Target, holo-[acyl-carrier-protein] synthase from Hydrogenovibrio crunogenus: MIVGIGTDLVEIARIAALMTKRNEVFAKRILAQQELERFKQHGQPEKFLAKRWAAKEAISKALGTGFTQGVCFTDMIIGHTDQGQPLIELTGKTAEIAQQLGIENWSISISDEAHYAVAFVIAESRS

Starting nanobody: QVQLVESGGGLVQAGGTLKLSCAASGSTSSIFAMAWYRQAPGKQRELVASIGFLGRTYYADSVKGRFTISKDNAENTLYLRMNSLKPEDTAVYYCKALAQDGYSTRSYWGQGTQVTVSS

Predicted starting complex, target first:
């Protein structure tokens, strides 16, 4: 059963502008610890960060909370399979809220073009 | 398909130590994160500790410095070493695994093991 869905569209130029002003400080606000090393090694850091922003905004919408009730960016880790497909791991208060909502499964798709990144997220309970 | 079986619970006096185990079987290569949750009577289930991507650990504030999560990848077994136990640690402890399932992250749960800490 679908508990929630979320989507978010992010302009990469806006992320780039924020990074120019605040660079690593801004990235640390968005990325979990596990994501920071991959970010530092990424050839297109503004695209990397825009995709993570879009994904985490979409997660917050699927939860129905936004970034309230202790739901935060750094509790959300976007990992990948060996084939490069994104996977969602939640920790902290965000994980507790998801569990309280009965969410058992997450599905995510992330896409980007020259100017935009988009993420689409589905949260599901046991059928 | 992943099955999880917890063991190691029991009755212990305050200040004591317990070690919980969670044996994973089935499609264990698809597991990318594991965690311990607990639920006390009349309370909501709460996250105690987890091991996630790159082996990173998380601990709830209430257990930091007292509990240690670890995983034996060869035996596909998750552990929780609980030191300096307090009566408020009394709960059913549940093992959770996150596994990739095609394009999805899927959750699996064990049936739980009771931990009771007496004064």
């Amino acid at each position: 059963m679908i508990v929630g869905i979320g989507t978010d569209l992010v302009e990469i130029a806006r992320i780039a502008a924020l990074m120019t002003k605040r660079n690593e400080v801004f990235a640390k606000r968005i990325l979990a610890q596990q994501e920071l090393e991959r970010f530092k090694q990424h050839g297109q850091p503004e695209k990397f960060l825009a995709k993570r922003w879009a994904a985490k905004e979409a997660i917050s919408k699927a939860l129905g909370t936004g970034f309230t009730q202790g739901v935060c960016f750094t509790d959300m880790i976007i990992g990948h399979t060996d084939q490069g497909q994104p996977l969602i791991e939640l920790t902290g208060k965000t994980a507790e809220i998801a569990q309280q909502l009965g969410i058992e499964n997450w599905s995510i798709s992330i896409s980007d073009e020259a100017h935009y990144a988009v993420a689409f997220v589905i949260a599901e309970s046991r059928s | 398909q992943v099955q999880l079986v917890e063991s190691g619970g029991g009755l212990v006096q305050a200040g004591g130590t317990l070690k919980l185990s969670c044996a994973a079987s089935g499609s264990t290569s698809s597991i990318f994160a594991m965690a311990w949750y607990r639920q006390a009577p009349g309370k909501q289930r709460e996250l105690v500790a987890s091991i996630g991507f790159l082996g990173r650990t998380y601990y709830a504030d209430s257990v930091k410095g007292r509990f240690t999560i670890s995983k034996d990848n060869a035996e596909n077994t998750l552990y929780l070493r609980m030191n300096s136990l307090k009566p408020e640690d009394t709960a059913v402890y549940y093992c959770k695994a996150l596994a990739q399932d095609g394009y999805s992250t899927r959750s699996y749960w064990g049936q739980g093991t009771q931990v009771t800490v007496s004064s």

The site spans target strands around Ile77–Glu89 and Glu104–Ser107, together with helices bearing Gln34, Glu96 and Gln99. The binder's CDR2 and CDR3 loops hydrogen-bond to the strands, while its framework rests against Glu96 and Gln99. Numbering is sequential along each chain and follows no antibody scheme. All structures and binding outcomes here are computed rather than measured.

Mutant 1 alters CDR3 of the starting design, the initial lead, with p.Tyr103Arg, p.Ser104Tyr and p.Thr105Ser. Originally, Tyr103 contacts target Gln85, Ser104 hydrogen-bonds to target Ser107, and Thr105 bonds to the target backbone at Ile88 and Trp106. Predicted affinity declines sharply. Tyr104 contacts target Asn105 and Ser107, but Arg103 only grazes Gln85, and the bonds to Ser107 and Ile88 disappear, plausibly loosening the loop.

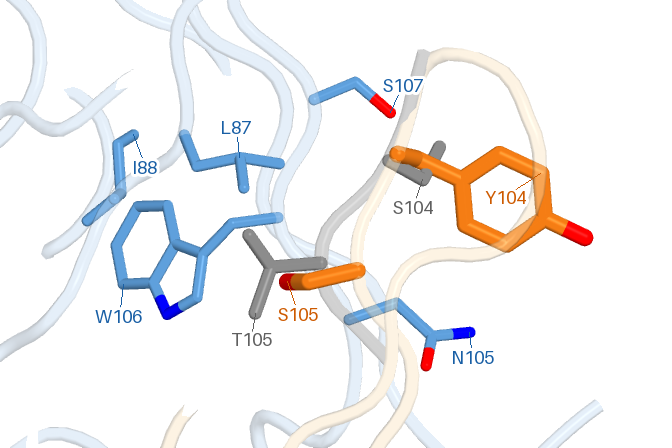
Mutations p.Thr105Ser and p.Ser104Tyr (old side chains gray, new orange) beside target Ile88, Trp106 and Ser107 (blue). In every panel, a dashed line is a polar contact in that particular model; the text follows the consensus of the predictions, so the two can differ.

Mutant 2 carries p.Gly52Ala and p.Leu54Ile in CDR2, where Gly52 grazes target Glu89 and Leu54 contacts target Gln34. The pair is predicted to make the binder far inferior to the current lead. No reliable binding geometry emerges, so contacts cannot explain the loss.

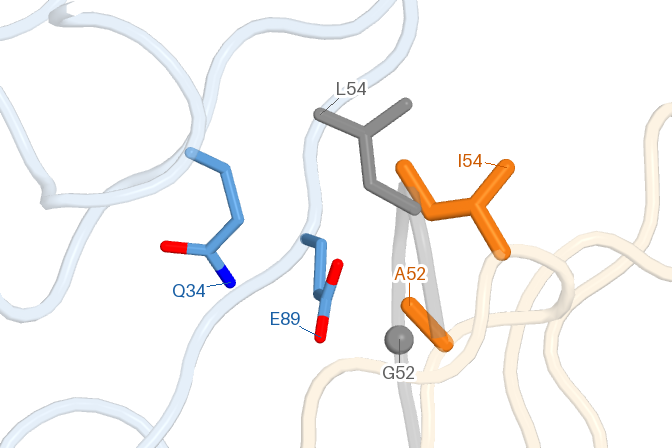
Mutations p.Leu54Ile and p.Gly52Ala, overlaid on the earlier pose, near target Gln34 and Glu89.

Mutant 3 combines p.Thr57Ile in CDR2 with p.Asp101Tyr in CDR3; neither original residue consistently touches the target. One would expect this variant to bind more tightly, and it becomes the current lead. The new residues also lack steady contacts, suggesting an indirect effect. Binder Phe53 and Gln100 gain hydrogen bonds to target Gln34 and Pro86, respectively, although two others are lost.

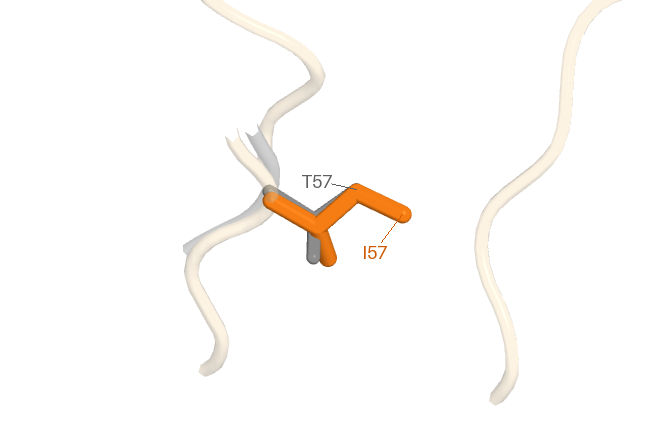
Mutation p.Thr57Ile, with no target residue near enough to draw.

Mutant 4 introduces p.Ser50Asn in CDR2 and p.Thr105Ile. Ser50 lightly touches target Thr91, while Thr105 bonds to target Ile88 and Trp106. After these mutations, modelled affinity is much lower. Ile105 lies against target Leu87, Ile88 and Trp106 and keeps the backbone pairing, but lacks a hydroxyl for the Ile88 bond. That loss, or lost framework contacts with target Thr91 and Gln99, may contribute.

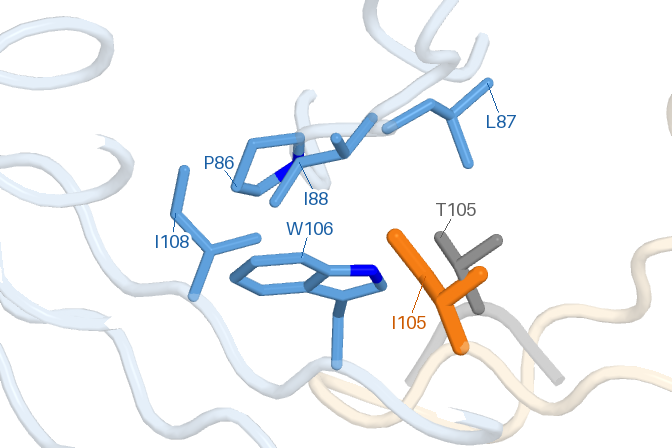
Mutation p.Thr105Ile beside target Leu87, Ile88 and Trp106.

Mutant 5 carries p.Phe32Leu in CDR1 with p.Gly102Phe and p.Arg106His in CDR3. Phe32 rests on target Leu87, Gly102 grazes target Gln85, and Arg106 contacts target Asn105. The affinity prediction is a decline from the current lead. His106 preserves its contact and Phe102 hardly reaches the target, while Leu32 only brushes Leu87, possibly weakening a hydrophobic contact.

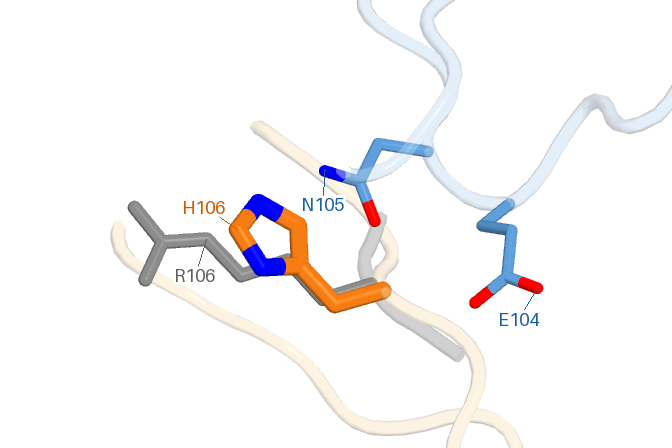
Mutation p.Arg106His beside target Glu104 and Asn105.

Mutant 6 pairs p.Phe53Gln with p.Gln100Leu. Phe53 covers target Ile77, Gly79 and Leu87; binder Gln100 contacts target Thr81 and Leu87 and bonds to the Pro86 backbone. As modelled, the binder is inferior to the current lead. Gln53 trades its packing for a hydrogen bond to the backbone of target His80, and Leu100 loses the Pro86 bond. Uncovering the nonpolar patch may cost more than the new bond returns.

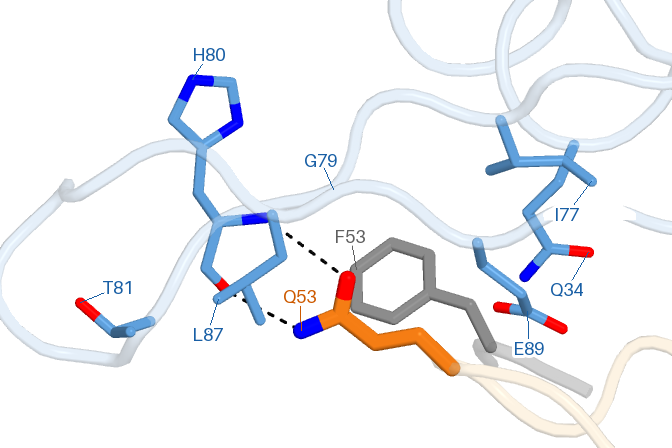
Mutation p.Phe53Gln near target Ile77, Gly79, His80 and Leu87.

Mutant 7 introduces p.Ser30Leu in CDR1 and p.Arg56Gly in CDR2. Ser30 has no consistent partner, whereas Arg56 lies against target Gln33 and Gln34. This variant is expected to bind more tightly and becomes the current lead. Leu30 stays off the interface and Gly56 only grazes Gln34, but binder Tyr58 reaches target Thr91, and binder Trp109 regains a hydrogen bond to target Glu104. Removing the long arginine may let the binder settle better.

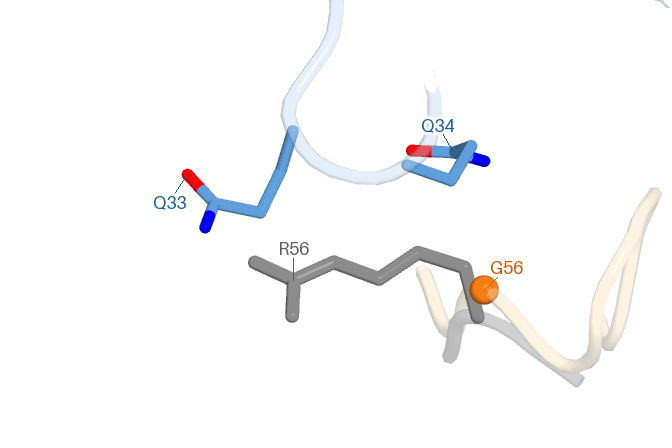
Mutation p.Arg56Gly beside target Gln33 and Gln34.

Mutant 8 carries p.Phe32His and p.Leu54Asp. Phe32 rests on target Leu87, and Leu54 now only brushes target Gln34. Computed affinity is much lower after the change. His32 retains its contact and Asp54 forms a salt bridge with target Arg38, but framework packing against target Glu96 and Gln99 diminishes. The ion pair may not repay the cost of desolvating it.

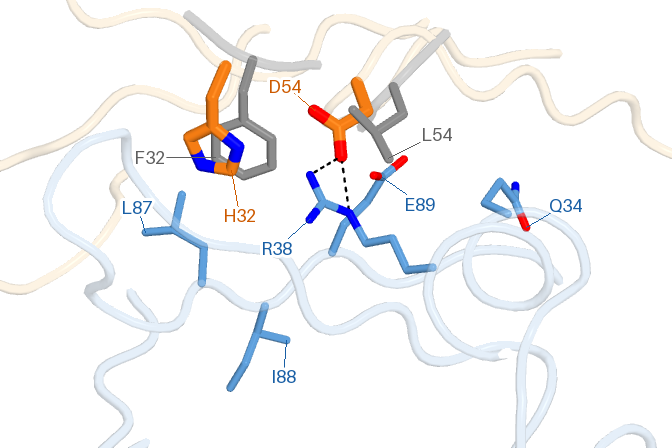
Mutations p.Phe32His and p.Leu54Asp near target Gln34, Arg38 and Leu87.

Mutant 9 combines p.Phe53Leu and p.Gly55Asp in CDR2 with p.Leu98Ala in CDR3. Phe53 covers the nonpolar patch, Gly55 has no steady partner, and Leu98 contacts target Glu89. Predicted affinity improves, making this the current lead. Leu53 keeps the patch and adds packing against Glu89, which binder Ala33 also contacts, while binder Leu54 engages target Gln34 and Glu35. Neither Asp55 nor Ala98 makes steady contact. A closer CDR2 fit may outweigh the loss of CDR3 hydrogen bonds to target Pro86 and Ile88, though no single mutation can be credited.

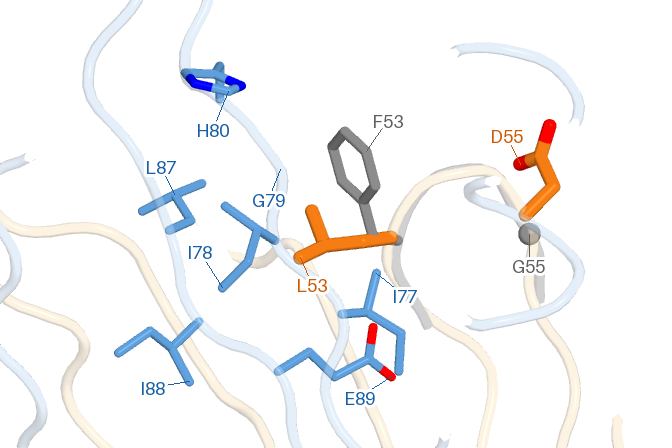
Mutations p.Phe53Leu and p.Gly55Asp with target Ile77, Gly79, Leu87 and Glu89.

Mutant 10 introduces p.Gly52Asn and p.Tyr103Val, replacing residues that graze target Glu89 and contact target Gln85, respectively. The result is predicted to be far inferior to the current lead. Its placement is uncertain, leaving no contacts to interpret, but position 52 may lack room for a side chain.

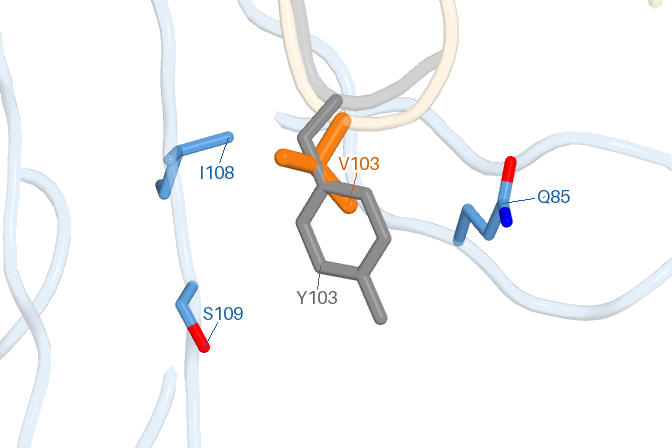
Mutation p.Tyr103Val with target Gln85, Ile108 and Ser109.

Mutant 11 pairs p.Phe32His with the reversion p.Leu53Phe. Both existing residues touch target Leu87, and Leu53 also covers target Ile77, Gly79 and Glu89. One would expect weaker binding than with the current lead. His32 keeps its contact, but Phe53 exchanges packing against Leu87 and Glu89 for target His80, and binder Leu54 loses target Glu35 and Arg38. The larger ring may fit less well, although histidine could also contribute.

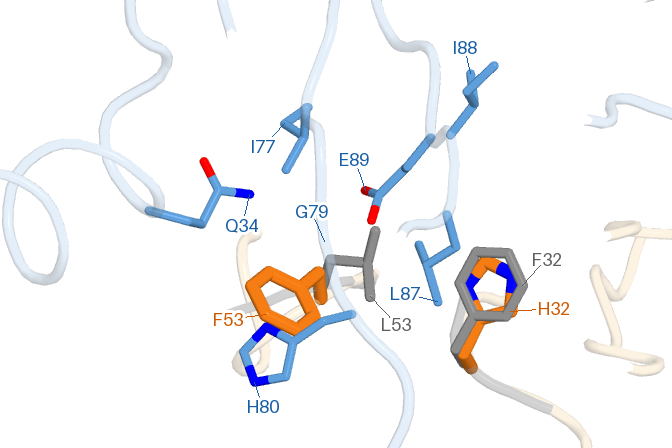
Mutations p.Leu53Phe and p.Phe32His near target Ile77, His80, Leu87 and Glu89.

Mutant 12 carries p.Gly56Asn and, in CDR3, p.Ser107Gly. Gly56 grazes target Gln34, while binder Ser107 holds target Glu104 through packing and two hydrogen bonds. After these mutations, predicted affinity is much lower. Asn56 contacts Gln34, but Gly107 keeps only the bond between backbones, and binder Leu53 loses target Gly79 and Leu87. Both the missing hydroxyl and renewed bulk at position 56 are plausible causes.

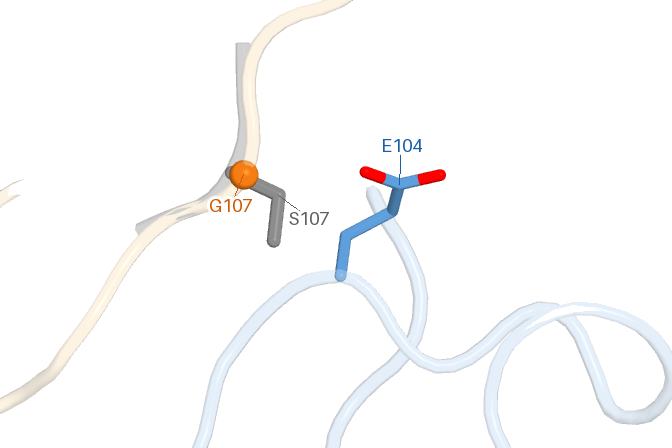
Mutation p.Ser107Gly beside target Glu104.

Mutant 13 introduces p.Gly52Asp and p.Tyr103Phe, again at the positions adjoining target Glu89 and Gln85. Computed affinity shows a steep decline from the current lead. No dependable pose results. Because the change at 103 is conservative, suspicion falls on crowding at 52, perhaps compounded by repulsion from Glu89.

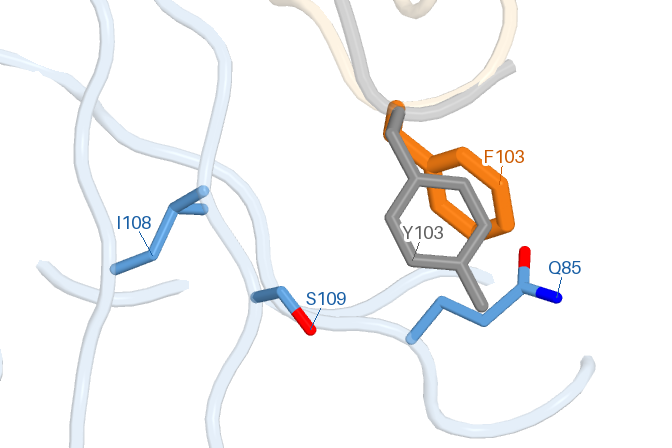
Mutation p.Tyr103Phe with target Gln85, Ile108 and Ser109.

Mutant 14 combines p.Leu53Lys with p.Gly102Asp. Leu53 occupies the nonpolar patch, and Gly102 brushes target Gln85. The modelled binder is far inferior to the current lead. It adopts a different pose, in which Lys53 forms a salt bridge with target Asp82 and leaves target Ile77 and Gly79, while Asp102 still only brushes Gln85. A charged side chain probably suits the patch poorly.

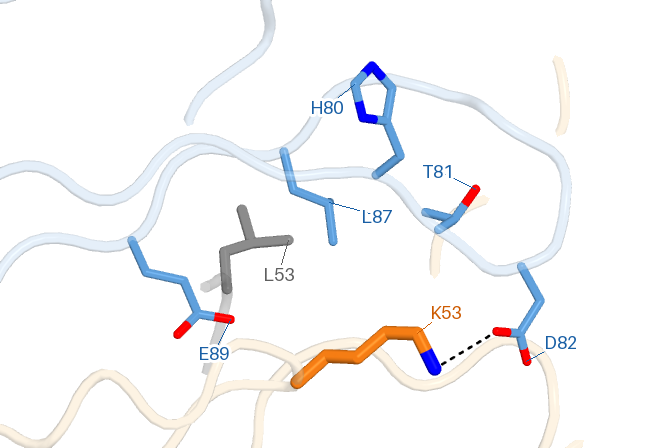
Mutation p.Leu53Lys, with the earlier binder overlaid on the new pose, near target Thr81, Asp82 and Leu87.

Mutant 15 carries p.Phe32Thr, p.Thr105Val and p.Arg106Tyr. Phe32 contacts target Leu87, Thr105 pairs with the backbone of target Trp106, and Arg106 grazes target Glu104 and Asn105. This variant is expected to bind far more weakly. It cannot be placed reliably, so the cause remains unresolved.

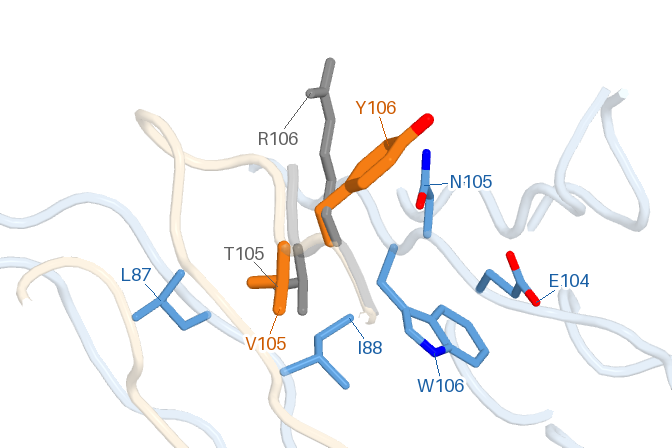
Mutations p.Thr105Val and p.Arg106Tyr, overlaid on the earlier pose, near target Ile88, Asn105 and Trp106.

The best design is mutant 9, predicted to bind far better than the starting nanobody. It carries p.Ser30Leu, p.Phe53Leu, p.Gly55Asp, p.Arg56Gly, p.Thr57Ile, p.Leu98Ala and p.Asp101Tyr.

Final sequence: QVQLVESGGGLVQAGGTLKLSCAASGSTSLIFAMAWYRQAPGKQRELVASIGLLDGIYYADSVKGRFTISKDNAENTLYLRMNSLKPEDTAVYYCKAAAQYGYSTRSYWGQGTQVTVSS

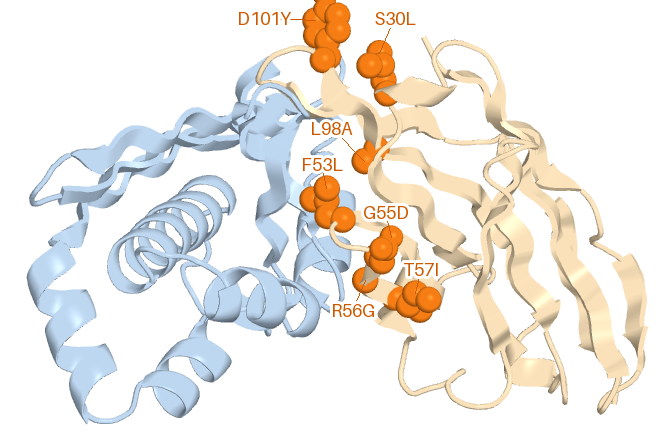
The final complex, with the target pale blue, the binder pale orange and side chains differing from the start as orange spheres.

Against this target, the predictions favor nonpolar CDR2 contacts: Leu53 over target Ile77, Gly79, Leu87 and Glu89, and Leu54 against the Gln34 helix, flanked by glycines at 52 and 56. They also favor aromatic Phe32 on target Leu87 and Tyr103 on target Gln85. In CDR3, the small hydroxyl-bearing Thr105 and Ser107 are preferred where the backbone pairs with target Trp106 and Glu104. Framework Tyr37, Gln44, Arg45, Leu47 and Trp109 cover the target helix from Glu96 to Gln100, although alternatives there are untested.

The predictions disfavor side chains at binder position 52, polar or charged residues at 53 and 54 even when they form salt bridges, and replacement of binder Phe32, Thr105 or Ser107. Because every mutant combines mutations, these preferences for individual positions remain inferences.